Q: The target is the response regulatory domain of PilR from Pseudomonas aeruginosa.

Target sequence: KALIVDDEPDIRELLEITLGRMKLDTRSARNVKEARELLAREPFDLCLTDMRLPDGSGLDLVQYIQQRHPQTPVAMITAYGSLDTAIQALKAGAFDFLTKPVDLGRLRELVATAL

Starting minibinder: QEEEEEEEIKKLKELKFYILEILEEVREEDEEILIDIAREASRVVFYFIRGKGGPDYAMKKLEKIIEFVKEMKEEEEEQ

Structure prediction before any mutation:
């Protein structure tokens, strides 16, 4: 089961469809608050989060997951990919980082690494 | 046993952070290469945490990455 955190509905739908074809159940959140609520209610095998969310930073969510849910691997997928952004995400505890538009091959590899 | 595993994870994470700090200083025109190196270092640590491979293998992989990024930085400074 995967948690998708992104405020853009088209991105959430793309990830839900792609991961569904890989036999993963998905739950989606539109912001940091919703993501934290879902994480508190049920376990996840993977979390995919965007860097910029309406109520906070995806980096804060990565740190929250590492602190409160250390067995849930987290990766970042963002349109604002740069070396600095990638390093920040990986230092915060993300195991992988992808830029948008999402390369399906890299996404599949990322999911296989998490599972 | 738990304390030994936590210490090994801590050492591997410290090597990962060191690699990431070096990458911040490298001025490579193609940032995708630097991002891929950073991703590789993070995956080495993640694989060990998931029980894939031993601590010696993970340490050697990270040390090779450190050598590679240091050489990149040194070549940049020579030009």
């Amino acid at each position: 089961k995967a948690l998708i955190v992104d405020d853009e509905p088209d991105i959430r739908e793309l990830l839900e469809i792609t991961l569904g074809r890989m036999k993963l159940d998905t739950r989606s959140a539109r912001n940091v608050k919703e993501a934290r609520e879902l994480l508190a209610r049920e376990p996840f095998d993977l979390c995919l989060t965007d860097m910029r969310l309406p109520d906070g930073s995806g980096l804060d969510l990565v740190q929250y997951i590492q602190q409160r849910h250390p067995q849930t691997p987290v990766a970042m997928i963002t349109a604002y990919g740069s070396l600095d952004t990638a390093i920040q995400a990986l230092k915060a505890g993300a195991f992988d980082f992808l830029t948008k538009p999402v390369d399906l091959g890299r996404l599949r590899e990322l999911v296989a690494t998490a599972l | 046993q738990e304390e030994e595993e936590e210490e090994e994870i801590k050492k591997l994470k410290e090597l990962k952070f060191y690699i990431l700090e070096i990458l911040e200083e490298v001025r490579e025109e193609d940032e995708e290469i630097l991002i891929d190196i950073a991703r590789e270092a993070s995956r080495v640590v993640f694989y060990f945490i998931r029980g894939k491979g031993g601590p010696d293998y993970a340490m050697k992989k990270l040390e090779k990455i450190i050598e590679f990024v240091k050489e990149m930085k040194e070549e940049e400074e020579e030009q």

A: Every structure and outcome here reflects a computed view of the interface, not a laboratory measurement.

Q: Does mutating the binder with F17V/I35N/R43E/Y47F enhance binding?

A: No, it reduces predicted binding. Binder R43 forms a salt bridge with target D96, whereas E43 sets two negative charges side by side. N35 trades packing against target S82, L83 and A86 for F97, V17 leaves target K91, and F47 cannot hydrogen-bond to target T113. Any of these could contribute.

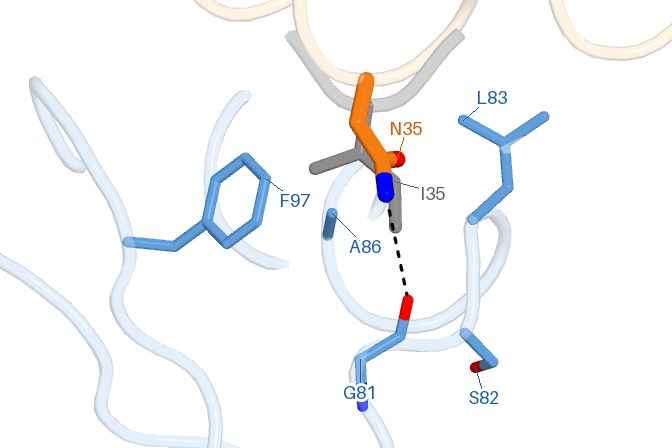
I35N near target S82, L83, A86 and F97, with the old side chain gray, the new one orange and target residues blue. Dashes in these pictures mark polar contacts in a single prediction; some don't hold up in repeat predictions, and the text doesn't count them.

Q: What's the verdict on K16R/L23M/E32K/R43F?

A: Unfavourable, with weaker modelled binding. F43 rests against target D96 but cannot pair with its charge, and R16 loses a hydrogen bond to the backbone of target L90. The salt bridge from binder D36 to target R106 also goes, so lost polar contacts are a plausible cause.

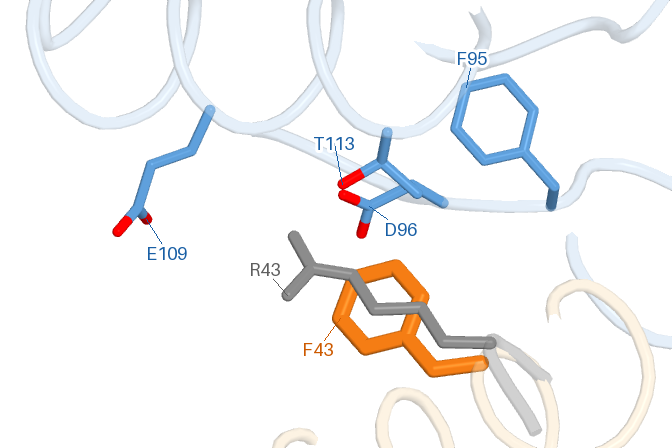
R43F beside target F95, D96, E109 and T113.

Q: I only have budget for candidates that improve binding. Does E24Y/E32R/I35M/R39V qualify?

A: It doesn't; predicted binding is flat, so the parent sequence stays. V39 gives up a salt bridge to target D96 and a backbone hydrogen bond to F97, but removes a positive charge near target R106. Y24 hydrogen-bonds to target D84, while binder E21 takes over the bridge to target K91. M35 keeps isoleucine's partners. Gains and losses may cancel.

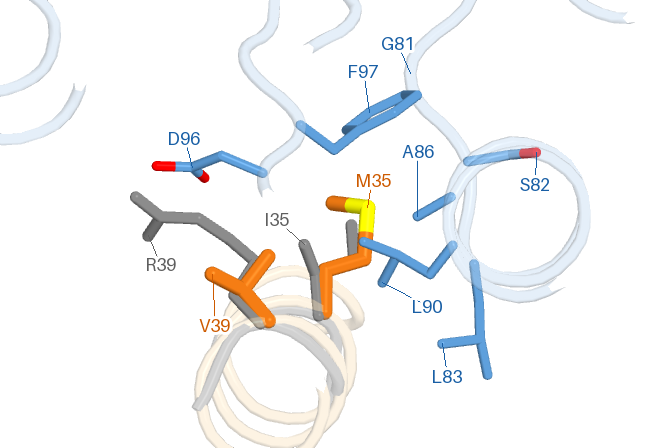
I35M and R39V among target S82, L83, A86, D96 and F97.

Q: Is binding preserved, improved, or reduced following K16M/L20Q/E21Q?

A: Sharply reduced, in the prediction. Binder L20 lies against target I87, L90 and K91. Polar Q20 loses the L90 contact, and M16 cannot hydrogen-bond to that residue's backbone. Glutamine probably suits this greasy patch poorly.

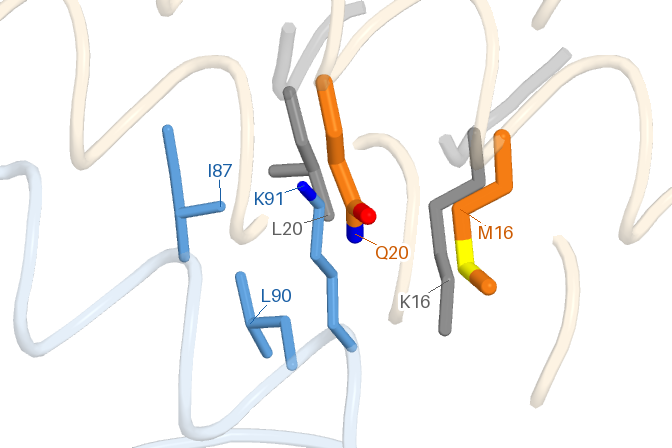
L20Q and K16M facing target I87, L90 and K91.

Q: Does E32F/I35R/A38V/F46Y enhance binding?

A: No, expected binding falls steeply, and the binder has no reliable placement from which to read contacts. One possible problem is charged R35 replacing an isoleucine that nestles against target L83 and A86.

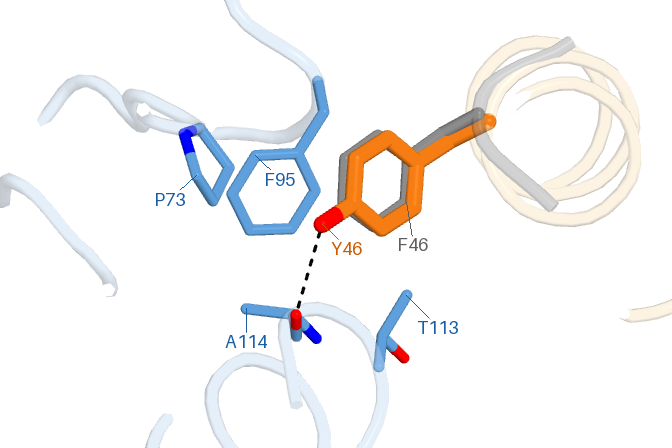
F46Y with target P73, F95, T113 and A114.

Q: What's the verdict on L20Y/E24M/R43N/F46N?

A: Very unfavourable, with far weaker predicted binding. The docking is uncertain, so only the old contacts offer clues. The mutations remove the charges that pair with target K91 and D96, along with the ring covering target P73, F95, T113 and A114.

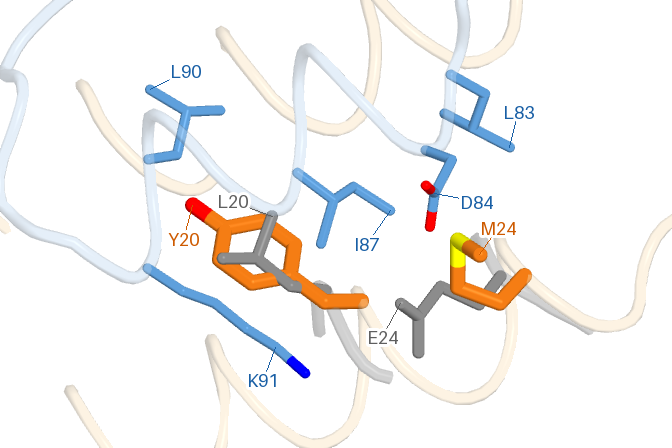
L20Y and E24M near target D84, I87, L90 and K91.

Q: Does L23F/E24P/L34Y/R50L earn a place in my budget?

A: It doesn't; computed binding goes down. F23 gains packing against target L83 and I87, and Y34 stays on L83. However, P24 loses target I87 and K91, and L50 drops the hydrogen bond to the backbone of target A114. Proline may also distort the binder's first helix.

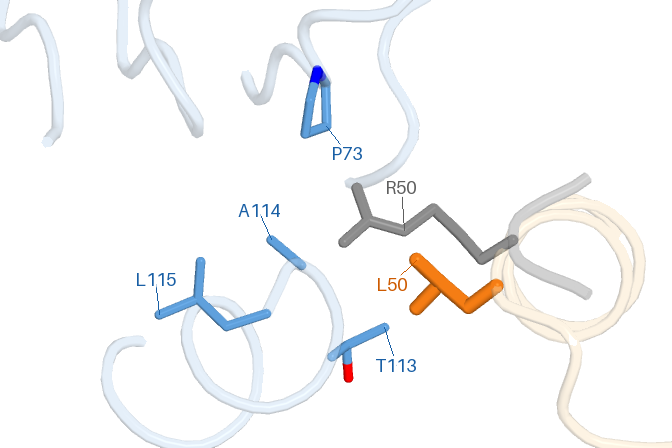
R50L near target T113, A114 and L115.

Q: Is binding preserved, improved, or reduced after K16F/L20I/E31V/F46Y?

A: Greatly reduced, as modelled. I20 holds only target I87, letting go of L90 and K91, while Y46 keeps target P73 and F95 but loses T113 and A114. F16 and V31 forfeit hydrogen bonds to the target backbone at L90 and L83. The interface seems to thin in several places at once.

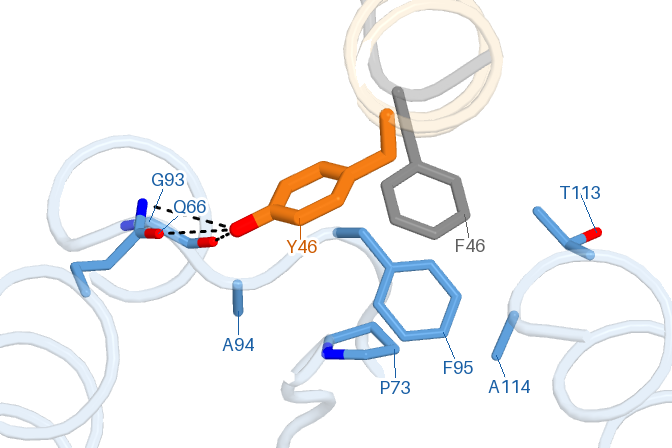
F46Y amid target P73, A94, F95, T113 and A114.

Q: Does F17Y/L23F/R39L enhance binding?

A: No, predicted binding declines. L39 settles against target L90, D96 and F97, but without arginine's salt bridge and backbone hydrogen bond. Y17 only grazes target K91, and F23 adds little. The new packing apparently falls short of repaying the losses.

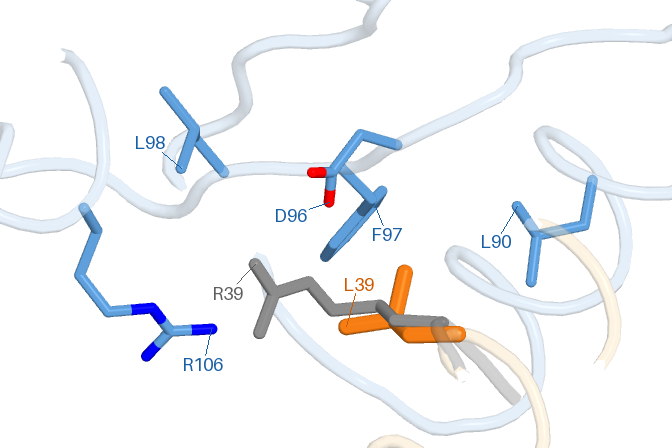
R39L beside target L90, D96, F97 and R106.

Q: What's the verdict on L20F/E24Q/R43H/I49K?

A: Favourable: modelled binding improves, and this becomes the parent sequence. F20 puts a larger hydrophobic surface on target I87, L90 and K91. Q24 exchanges the salt bridge to target K91 for a hydrogen bond to D84. H43 hydrogen-bonds to target D96 and also lies against F95, a combination that may suit this partly charged, partly aromatic spot. K49 makes no lasting contact. No single mutation can be credited.

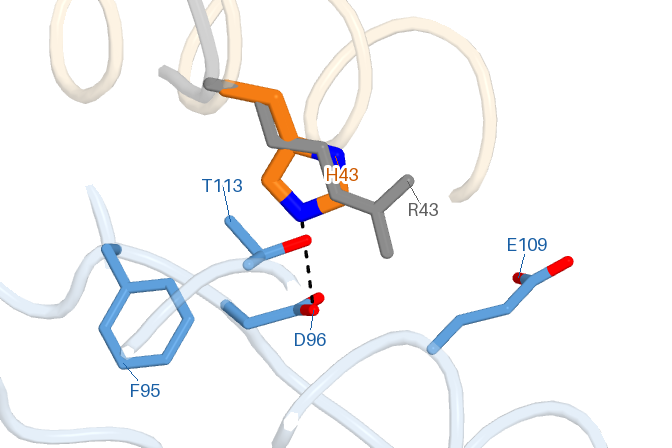
R43H next to target F95, D96 and T113.

Q: Does K52R/P55F/M59A qualify as an improvement?

A: It doesn't; expected binding is flat, and the mutations are not kept. Binder position 52, in a loop, merely brushes the target before and after, while positions 55 and 59 on the third helix stay out of contact.

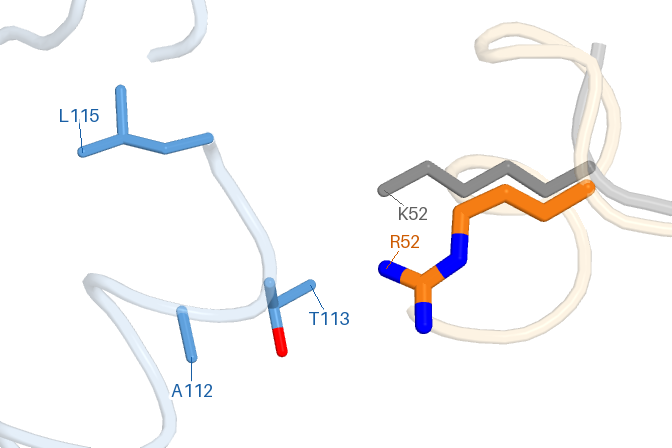
K52R near target A112, T113 and L115.

Q: Is binding preserved, improved, or reduced with F20L/E31D/F46Y/R50Y?

A: Reduced, by prediction. The shorter D31 loses target S82 and the backbone hydrogen bond to L83, and binder Q24 lets go of target D84. L20 keeps the same partners as phenylalanine. Y46 takes over the bond to the backbone of target A114 as Y50 turns to target P70 and Q71, but that apparently does not compensate.

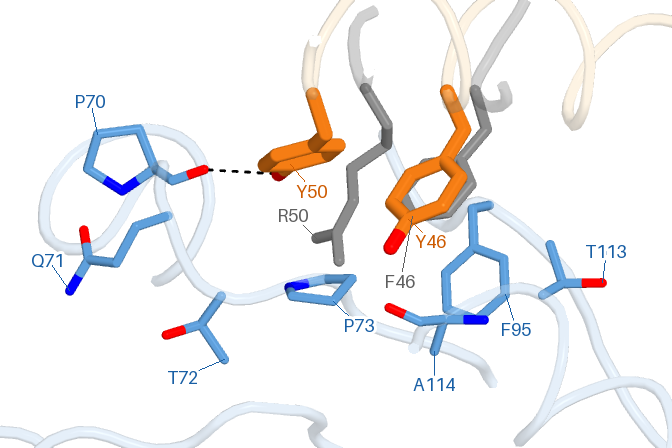
F46Y and R50Y with target P70, Q71, P73, F95 and A114.

Q: Does F17K/E31D/F46M enhance binding?

A: No, it greatly reduces predicted binding. M46 reaches target F95 and T113 but misses P73 and A114, suggesting that a flexible chain covers this site less well than a ring. K17 loses target K91, and D31 again lacks the bond to the backbone of target L83.

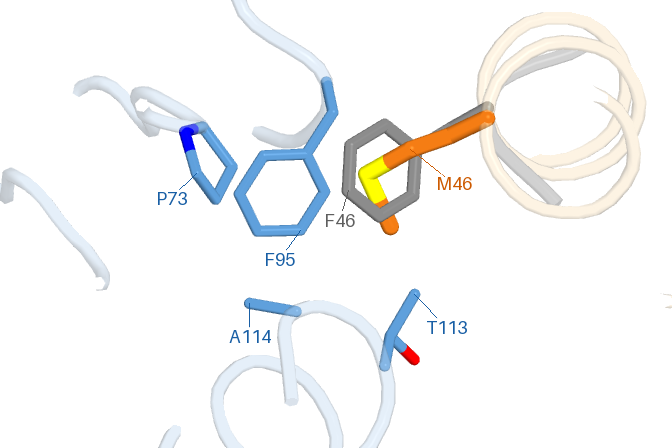
F46M among target P73, F95, T113 and A114.

Q: What's the verdict on F20L/L23Y/Q24D/E31K?

A: Strongly unfavourable in the prediction, with no dependable bound arrangement to explain why. Binder Q24 hydrogen-bonds to target D84, so aspartate there might be repelled. Lysine is also unlikely to reproduce the bond from binder E31 to the backbone of target L83.

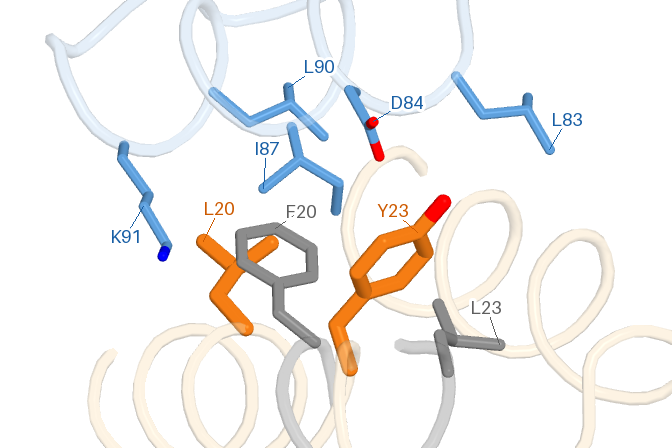
F20L and L23Y near target L83, I87, L90 and K91.

Q: Is L23F/L34F/Y47T worth my budget?

A: It isn't; computed binding drops a long way. Both new rings meet target L83, but binder Q24 loses target D84 and I87, and T47 no longer reaches target T113. The added bulk may displace useful neighbouring contacts.

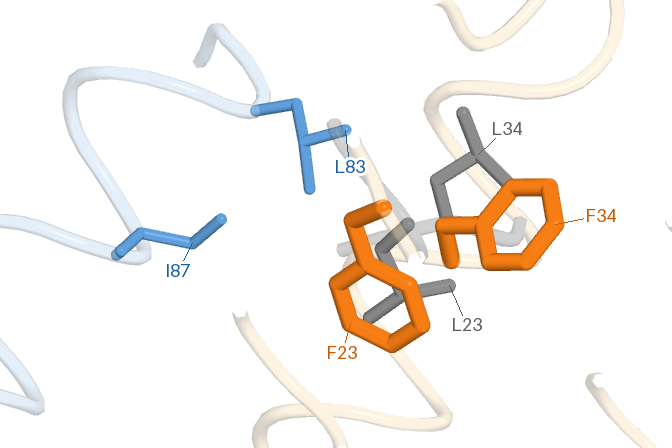
L23F and L34F beside target L83 and I87.

Q: Is binding preserved, improved, or reduced following E2P/E14G/I35M?

A: Improved, as predicted binding goes up, making this the parent sequence. M35 retains target S82, L83 and A86 and extends to G81 and F97. Binder R39 gains packing against target D96 and F97, and binder S42 hydrogen-bonds to the backbone of target F95. Since P2 and G14 make no stable contact, methionine's reach is the likeliest explanation. It is not isolated, though, and the earlier candidate containing I35M shows no net gain.

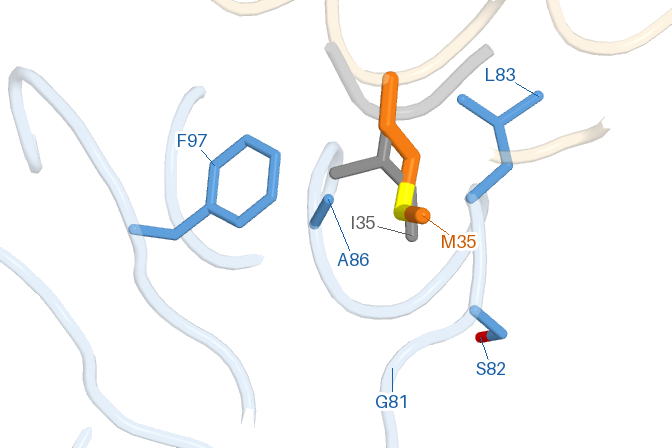
I35M with target G81, S82, L83, A86 and F97.

Q: Does F20H/E31R/S42N/R50L enhance binding?

A: No, modelled binding is far weaker, and the complex is too uncertain to interpret. Judging from the parent sequence, H20 brings polarity to target I87 and L90, N42 may crowd target L90 and F95, and L50 cannot bond to the backbone of target A114.

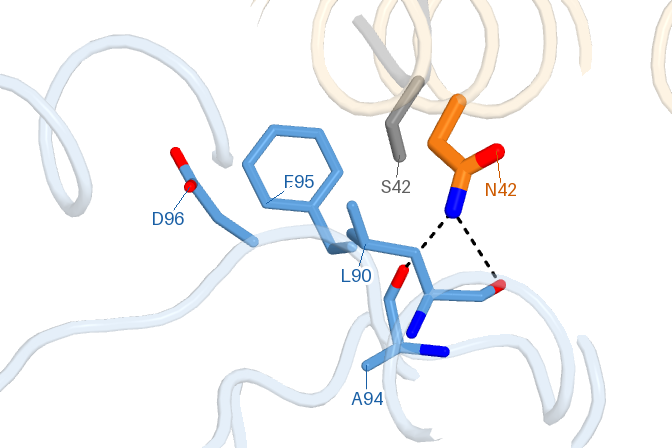
S42N near target L90, A94, F95 and D96.

Q: What's the verdict on K16M/D30P/Y47H/Y57E?

A: Favourable: predicted binding improves, and this is the new parent sequence. The contacts don't explain it. H47 touches target T113 less than tyrosine does, and M16, P30 and E57 have no persistent target partner. Proline might stiffen the loop before the binder's second helix, but that is conjecture.

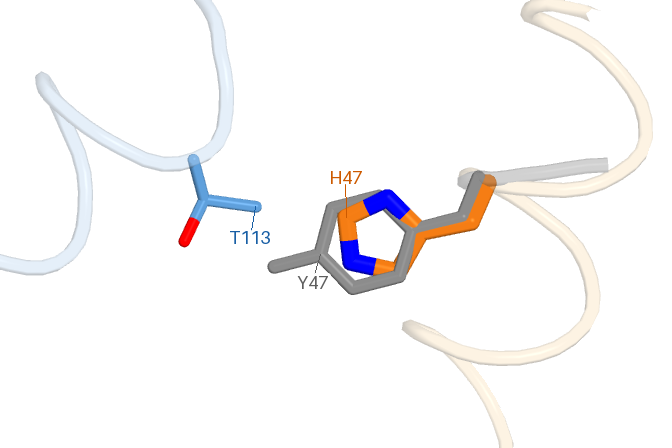
Y47H beside target T113.

Q: On the same budget, does S42V/F46A/R50K qualify?

A: It doesn't; expected binding falls sharply. A46 abandons target P73, F95, T113 and A114, probably leaving that site uncovered. V42 still packs but loses the hydrogen bond to the backbone of target F95, and K50 shifts its backbone bond from target A114 to T113.

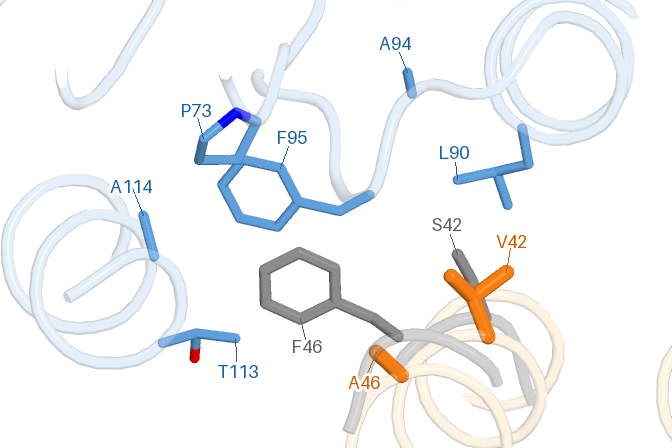
S42V and F46A with target P73, L90, F95, T113 and A114.

Q: Which design is best overall?

A: The one carrying L20F/E24Q/R43H/I49K, E2P/E14G/I35M and K16M/D30P/Y47H/Y57E. It has a confidently modelled interface and is predicted to bind far better than the start.

Final sequence: QPEEEEEEIKKLKGLMFYIFEILQEVREEPEEILMDIAREASHVVFHFKRGKGGPDEAMKKLEKIIEFVKEMKEEEEEQ

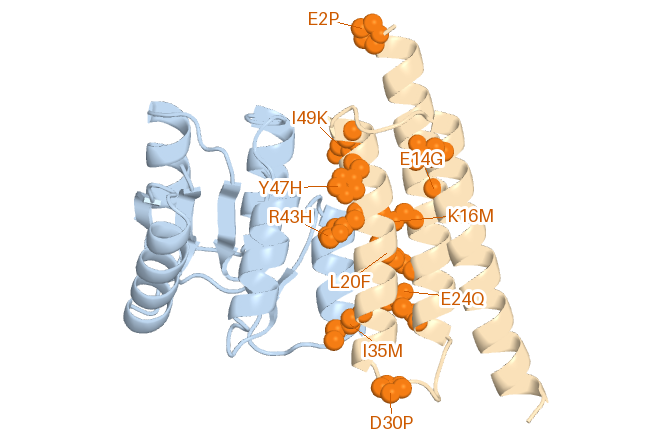
The final complex, with the target pale blue, the binder pale orange and side chains that differ from the start as orange spheres.

Q: What does this target want from a binder?

A: The predictions favour hydrophobic anchors on two helices. Binder F20 covers target I87, L90 and K91; binder L34 and M35 meet target L83, with methionine reaching on to F97; and binder F46 spans target P73, F95, T113 and A114.

Around these, they favour matched polar groups: binder Q24 for target D84, binder R39 and H43 for target D96, and binder D36 for target R106. Binder E31, S42 and R50 hydrogen-bond to the target backbone at L83, F95 and A114, respectively.

They disfavour candidates that replace binder F46, E31, S42 or R50, put polar residues at 20 or 35, place acids opposite target D84 or D96, or add aromatic bulk at binder 23 and 34. Because the mutations come in groups, each of these preferences is an inference.